A computed minibinder for the flagellar protein FliT, change by change

FliT, a chaperone of flagellar assembly, presents its binder with a mixed surface. Greasy side chains line neighbouring helices, but acidic and basic residues sit among them. A binder must cover the greasy part snugly without leaving its own charges facing like ones. The structures and the outcomes below all come from computer models, not measurements, so real binding could turn out differently.

Target, FliT from Ectothiorhodospira haloalkaliphila (possibly one domain of it): MGQGVEDVLAAAAELERLARQRITWARRGEWDALVESEARRGELAARIRVDVFEGRDDLGRSLADRLTRIRDLDEELVPLLEQARDELAVELQKVQKKAAGARAYDRTSRGEKG

Starting binder, 77 residues: MEFESDEEFLERLLSLAKAAASSEDPEARRIAEDLLGLILEAAPYSSRVSPEKRRRTLREAEEWFGPEAVEEILRRR

Here is the predicted structure of the unmutated complex.
């Protein structure tokens, strides 16, 4: 007989804590920390086994509720990634506007007519 | 979100692209592809990025996305 219910519940609790930490990192733009956390996230996820909960419906339901919260947290990362992409695209536009402004100024000088 | 250098800006783009590419979510994967496009567009406009650092950034992008994806985006442009 392998891993006990206590070990799975502990891994799930740590997985939820990590999921919340990943949201905090994303809000701060700490993307390298998010990438580095994937190995730990995978290790914890691999410990989650529902078969050890046979005959323990209340504990199994509690685990399922926690896993749903973790999935919701992971889904919240997508709009944060999108927002960060949009913010960096605005920064690139500032560089491009300087170059375009120089071209627009040059085109305006050429395009003037009586 | 101030950047001290164009190199820091490119590093932030790459870090975000790696984070998005690590996700299995299809929307995150699309975000990662958009970011790769931004990285390829940003490198020519950075006045402080040496040709060596531009090549390093492209090599790191190839490692994370595969050379075919990078080549397709370069071909589109």

On the target, Trp31, Leu81, Leu88 and Leu92 form much of the greasy surface, with Glu38, Glu82, Arg85 and Glu91 around them. The binder covers it mainly with helices 1 and 2. Phe9, Leu13 and Leu16 come from helix 1, and Ile31, Leu35 and Leu38 from helix 2. Each step below was tried on the current lead, the best design up to that point.

1. The first change was p.Ser22Ala, in binder helix 1, where Ser22 packed against target Glu38. Predicted binding was essentially unchanged, so Ser22 stayed. Ala22 kept the contact with Glu38, while binder Arg48 came near target Lys98, a pairing of like charges. The serine hydroxyl had made no hydrogen bond in the model, which may be why its loss cost little.

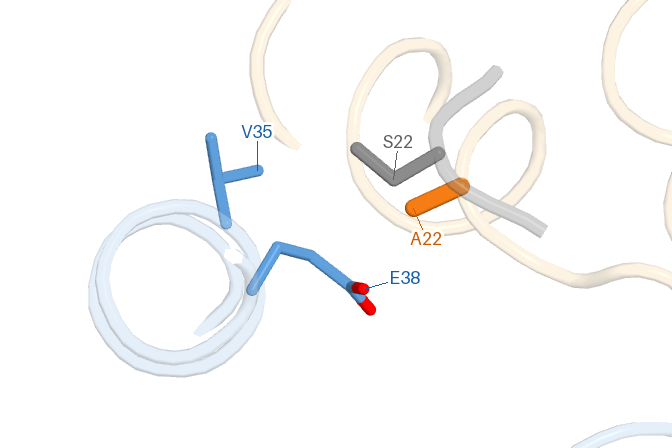
Close-up of p.Ser22Ala with target residues Val35 and Glu38; the old side chain is gray, the new one orange and the target blue. Only one of the repeated predictions is pictured each time, with dashes for its possible hydrogen bonds; the discussion ignores those that don't recur across predictions.

2. Two changes came together: p.Ala19Glu in helix 1, where Ala19 packed on target Trp31, and p.Leu38Tyr in helix 2, where Leu38 packed on target Ala89 and Leu92. The pair is predicted to diminish binding greatly, and the current lead was kept. The model gave no trustworthy placement for the variant, so its new contacts cannot be read. A charge facing Trp31 and a bulkier, more polar residue at 38 are both plausible culprits, but nothing here separates them.

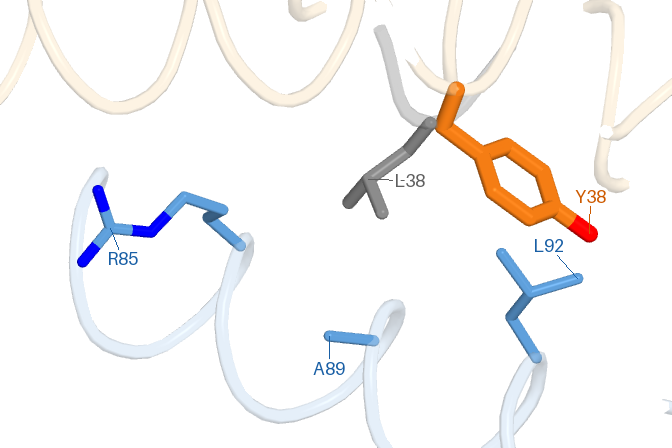
Close-up of p.Leu38Tyr, the variant laid onto the earlier design's pose, with target residues Arg85, Ala89 and Leu92.

3. Position 38 was changed again, this time alone: p.Leu38Met, replacing the leucine that touched target Ala89 and Leu92. Computed binding went up, and Met38 was carried forward. It kept both contacts and added target Leu88, though binder Tyr45 let go of target Gln96. Methionine's long, flexible, nonpolar side chain probably suits this greasy patch.

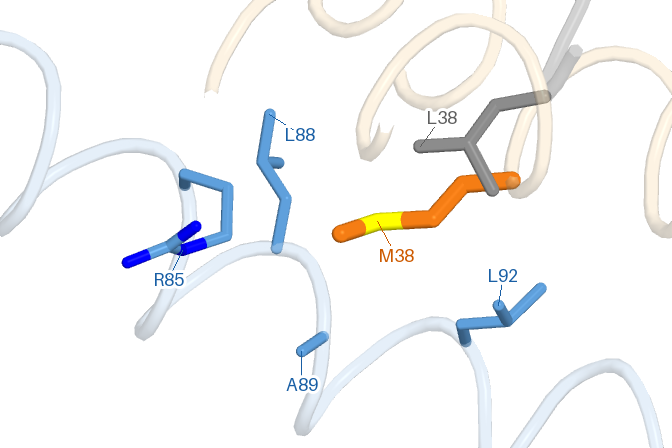
Close-up of p.Leu38Met with target residues Arg85, Leu88, Ala89 and Leu92.

4. This step paired p.Glu27Arg with p.Pro44Ala, both in helix 2. Glu27 packed on target Val78; Pro44 had no lasting contact with the target. Together they are expected to enhance affinity, and both joined the current lead. Arg27 still packed on Val78 and Ala44 still touched nothing steadily, so the contacts do not explain the gain, nor can it be assigned to either change.

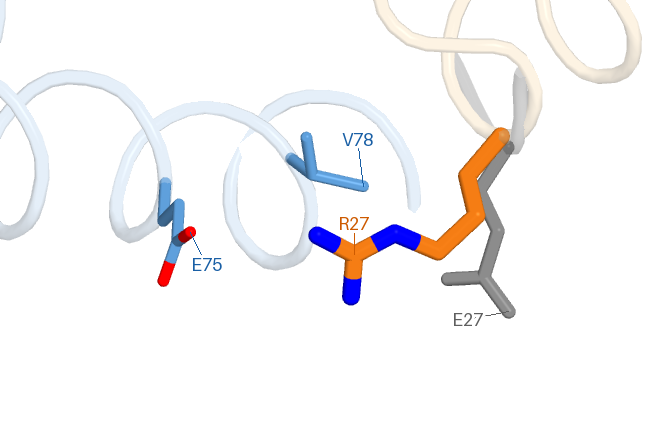
Close-up of p.Glu27Arg with target residues Glu75 and Val78.

5. Next came p.Leu13Met in helix 1, where Leu13 packed on target Leu88, and p.Glu41Tyr in helix 2, where Glu41 hydrogen-bonded to target Gln96. Predicted binding was sharply reduced, and neither change was kept. With no reliable pose for the variant, its contacts are unknown. Losing the hydrogen bond of Glu41 may have contributed, but the swap at 13 could matter as much.

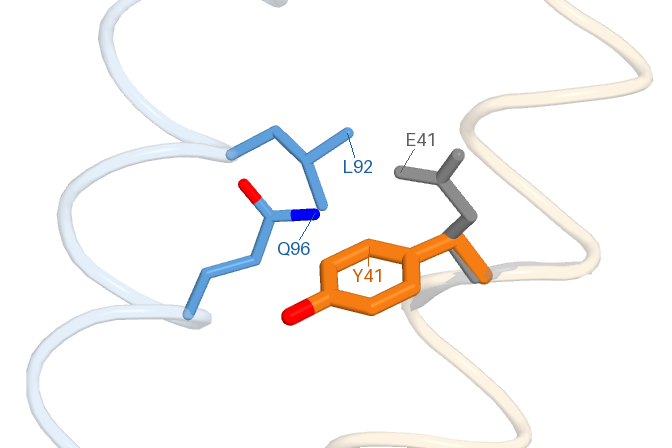
Close-up of p.Glu41Tyr, the variant laid onto the earlier design's pose, with target residues Leu92 and Gln96.

6. Two helix 1 residues changed here: p.Leu13Ile, at the contact with target Leu88, and p.Ala20Val, at the contact with target Leu81. Computed binding went down steeply, so Leu13 and Ala20 remained. Both new residues kept their predecessors' contacts. Elsewhere, binder Ala19 gained target Leu34 and Arg48 moved away from the like charge of Lys98, but Arg12 lost Leu88 and Asp25 came near acidic Glu75. The likeliest reading is a poorer fit, from isoleucine's different shape, valine's extra bulk, or both.

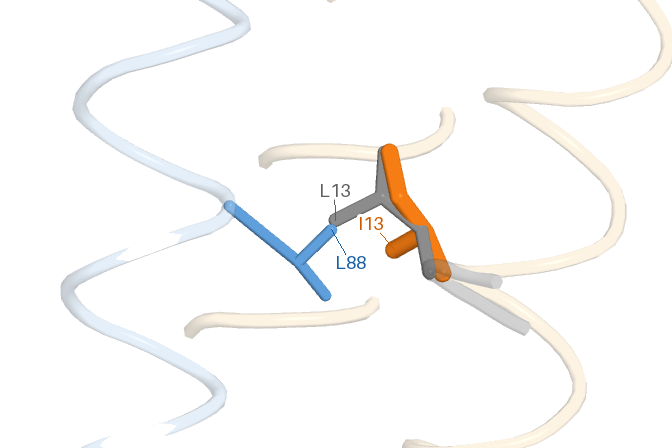
Close-up of p.Leu13Ile with target residue Leu88.

7. The changes were p.Asp25Glu, in the loop between helices 1 and 2, where Asp25 packed on target Val78, and p.Met38Gln, replacing the methionine that touched target Leu88, Ala89 and Leu92. The pair is predicted to diminish binding, and the current lead stood. Gln38 held on to Leu92 only, while Glu25 touched Val78 and Glu75 and sat near the like charges of Asp74 and Glu75. Binder Arg12 gained a hydrogen bond to the backbone of target Gly29 and Arg27 a salt bridge to Glu82, but Glu41 lost its bond to Gln96. A polar side chain on a greasy patch and added acid-acid repulsion would both fit the result.

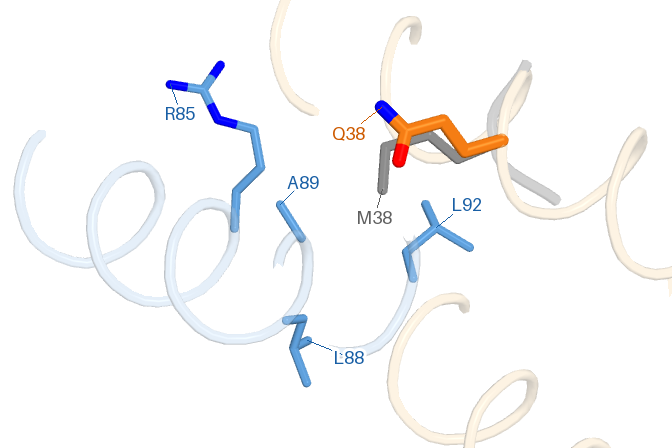
Close-up of p.Met38Gln with target residues Arg85, Leu88, Ala89 and Leu92.

8. This step joined p.Met1Phe, at the binder's start, where Met1 packed on target Glu87, with p.Ile31Trp in helix 2, where Ile31 packed on target Leu81, Glu82 and Arg85. Affinity is expected to be reduced by a wide margin, and both changes were dropped. Phe1 had no lasting contact. Trp31 touched the same three residues as Ile31, but the whole binder shifted, and Phe3, Arg12 and Ala20 each lost a contact. Tryptophan's size may have forced that shift, though Phe1 cannot be excluded.

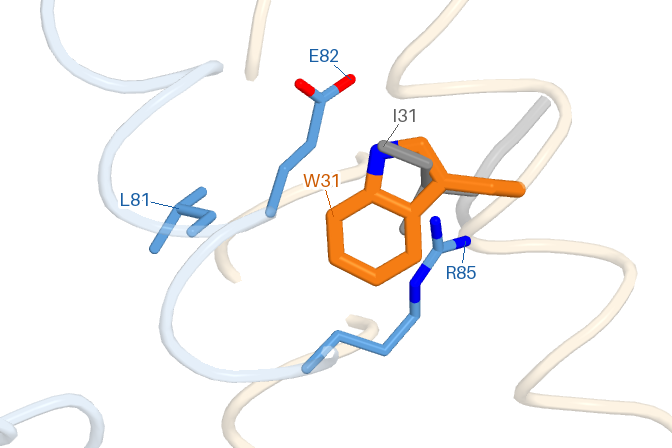
Close-up of p.Ile31Trp, the old binder laid onto the new pose, with target residues Leu81, Glu82 and Arg85.

9. Tryptophan returned at 31, now with a second one beside it: p.Ile31Trp, again at target Leu81, Glu82 and Arg85, and p.Leu35Trp, where Leu35 packed on target Arg85. Predicted binding was far weaker than the current lead's, which was retained. Trp31 kept its contacts, and Trp35 reached Arg85, Leu88, Ala89 and Leu92. Yet binder Phe3 and Arg12 lost Leu88, and Ala19 lost Trp31. Two large rings probably crowded the interface, so more local contact did not mean a better fit.

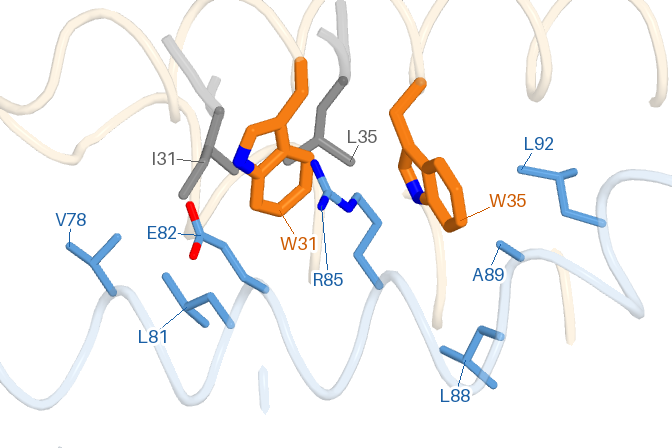
Close-up of p.Ile31Trp and p.Leu35Trp with target residues Val78, Leu81, Glu82, Arg85, Leu88, Ala89 and Leu92.

10. Here p.Leu16Val, in helix 1, replaced a leucine packed on target Trp31, Ala84, Arg85 and Leu88, while p.Ala69Lys fell in helix 4, where Ala69 had no steady contact with the target. Predicted binding was improved, and both changes were carried forward. Val16 kept Trp31, Ala84 and Leu88 but not Arg85, Met38 lost Leu88, and Lys69 touched nothing lastingly. With fewer contacts than before, the gain is unexplained, and the two changes were not separated.

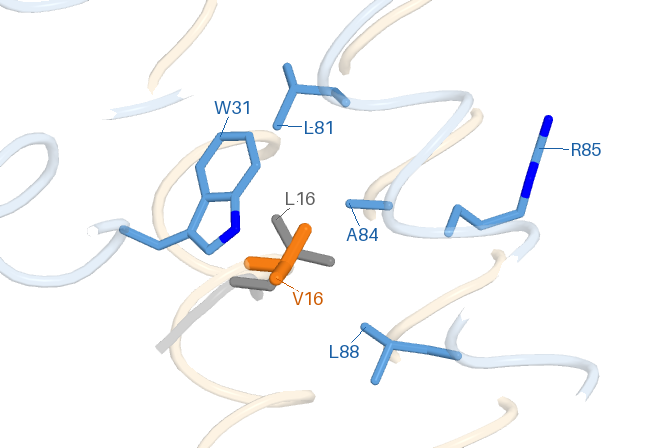
Close-up of p.Leu16Val with target residues Trp31, Leu81, Ala84, Arg85 and Leu88.

11. The changes were p.Ala20Thr, at the helix 1 contact with target Leu81, and p.Ala42Leu in helix 2, where Ala42 only grazed target Leu92. Computed binding held level, and the current lead was not replaced. Thr20 still met Leu81, Leu42 packed more firmly on Leu92, and binder Ser22 gained a hydrogen bond to Glu38. The extra greasy contact suits Leu92 chemically, but brought no predicted benefit in this pair.

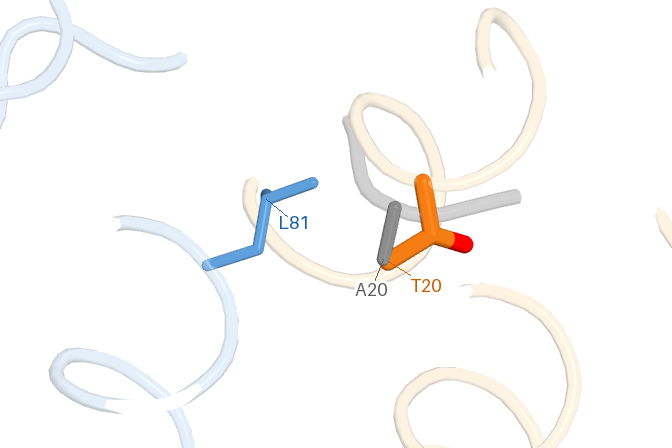
Close-up of p.Ala20Thr with target residue Leu81.

12. A single change, p.Asp34Asn in helix 2, tested a residue that both packed on target Arg85 and formed a salt bridge with it. Predicted binding stayed about the same, and Asp34 was retained. Asn34 still packed on Arg85 without the salt bridge, and Met38 regained Leu88. The retained packing may have offset the lost charge pairing.

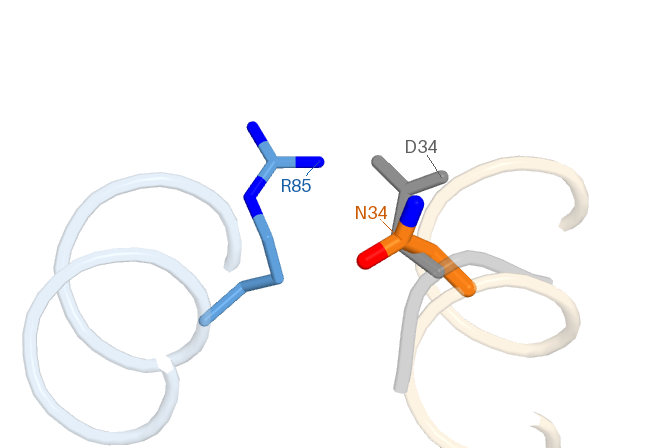
Close-up of p.Asp34Asn with target residue Arg85.

13. Here p.Phe3Leu altered a loop residue packed on target Leu88 and Glu91, and p.Ile31Phe altered the residue at target Leu81, Glu82 and Arg85. Together they are predicted to cut binding heavily, so Phe3 and Ile31 stayed. The variant had no dependable pose, leaving its contacts unreadable. Lost aromatic surface at 3 or a ring at 31 could be responsible.

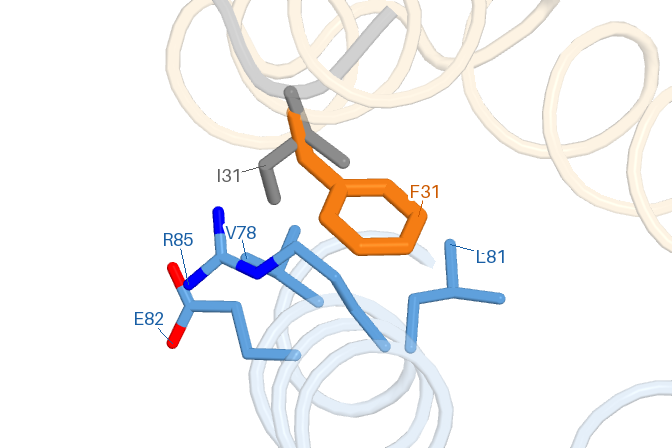
Close-up of p.Ile31Phe with target residues Val78, Leu81, Glu82 and Arg85.

14. The change p.Arg27Glu put the starting residue back at position 27, where Arg27 packed on target Val78. Predicted binding was unchanged for practical purposes, and Arg27 remained. Glu27 only brushed Val78, while binder Tyr45 gained Gln96. Reversing the charge mattered little, so the gain in step 4 cannot safely be credited to arginine.

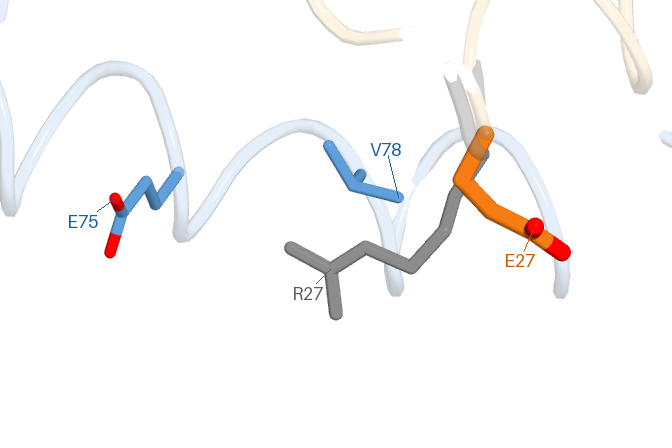
Close-up of p.Arg27Glu with target residues Glu75 and Val78.

15. Two residues near the end of helix 2 changed: p.Ala42Glu, where Ala42 grazed target Leu92, and p.Ser46Phe, in the following loop, where Ser46 grazed target Val95. The pair is expected to reduce affinity, and the current lead was kept. Glu42 packed on Leu92 and hydrogen-bonded to Gln96, but Phe46 found no lasting contact and Met1 lost Glu91. An exposed greasy ring at 46 is one possible cost; the contacts do not settle it.

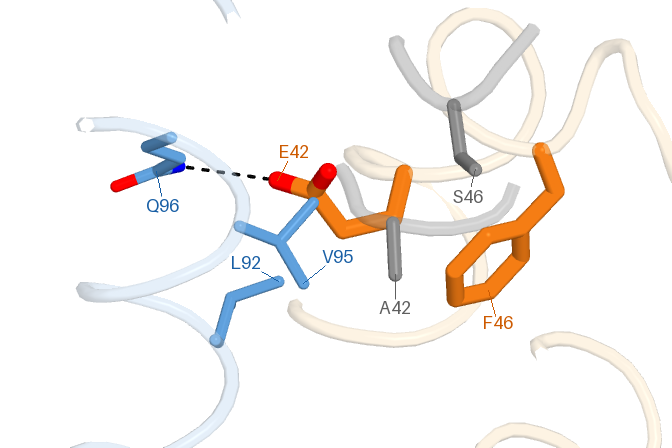
Close-up of p.Ser46Phe and p.Ala42Glu with target residues Leu92, Val95 and Gln96.

16. This step combined p.Ala19Phe, at the helix 1 contact with target Trp31, and p.Tyr45Gln in helix 2, where Tyr45 lightly touched target Ala99 and Arg103. Computed binding was no different to speak of, and neither change was adopted. Phe19 packed on Trp31, Leu34 and Leu81, Gln45 lightly touched Gln96, Ala99 and Arg103, and Arg27 formed a salt bridge with Glu75. Val16, however, lost Ala84. The aromatic ring suits this greasy pocket, but any benefit may have been offset elsewhere.

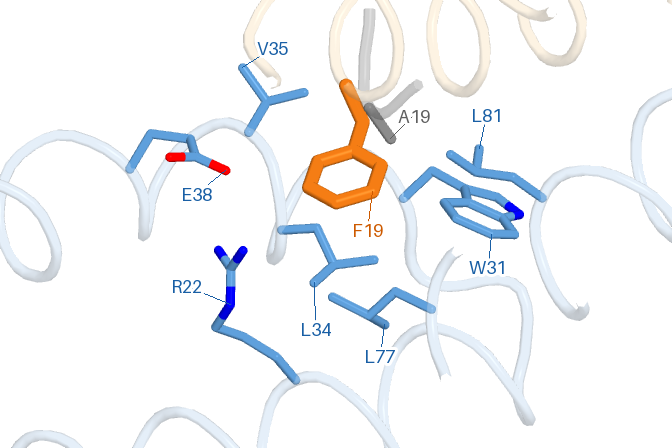
Close-up of p.Ala19Phe with target residues Arg22, Trp31, Leu34, Val35, Glu38, Leu77 and Leu81.

17. The change p.Phe9Tyr, in helix 1, added a hydroxyl to a ring packed on target Leu88, Glu91, Leu92 and Val95. Predicted binding was again about level, and Phe9 was kept. Tyr9 held all four contacts, its side chain hydrogen-bonded to the backbone of Leu88 and Leu92, and Met38 regained Leu88. The cost of burying a polar group may have cancelled the new bonds.

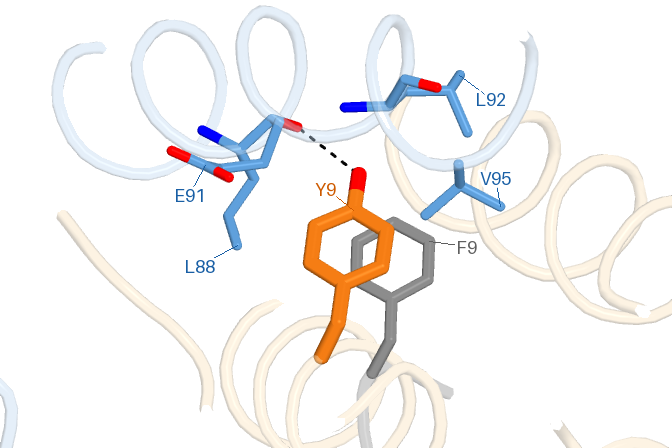
Close-up of p.Phe9Tyr with target residues Leu88, Glu91, Leu92 and Val95.

The best design overall was therefore the lead from step 10, carrying p.Leu16Val, p.Glu27Arg, p.Leu38Met, p.Pro44Ala and p.Ala69Lys. Its predicted binding is far better than the starting design's.

Final binder: MEFESDEEFLERLLSVAKAAASSEDPRARRIAEDLLGMILEAAAYSSRVSPEKRRRTLREAEEWFGPEKVEEILRRR

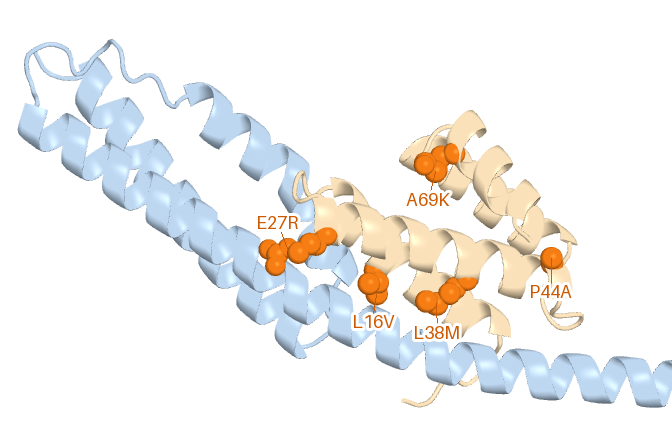
The whole final complex, target pale blue and binder pale orange, with the side chains that differ from the start as orange spheres.

What this target wants, as far as the predictions go, is a closely fitted greasy core. Phe9, Leu13, Val16, Ile31 and Met38 carry much of it, over Trp31, Leu81, Leu88 and Leu92 of the target. Position 38 gives the clearest lesson: methionine beat leucine on its own, while tyrosine and glutamine did badly in company with other changes. Position 31 seems to need a compact, nonpolar side chain, since every variant with tryptophan or phenylalanine there fell far behind, though always alongside another change. Leucine is the safe choice at 13, with the same caveat. At 16, valine is favored only as part of a pair.

The rim is more forgiving. Singly, alanine at 22, asparagine at 34, glutamate at 27 and tyrosine at 9 made little difference, so neither the Asp34 salt bridge nor an extra hydrogen bond at 9 looks decisive. Position 19 accepted phenylalanine in a neutral pair, whereas glutamate there belonged to a pair that failed badly. The predictions favor keeping polar groups off the greasy centre, avoiding extra acid near target Asp74 and Glu75, and judging a bulky residue by whether the rest of the interface stays in place, not by how many contacts it makes itself.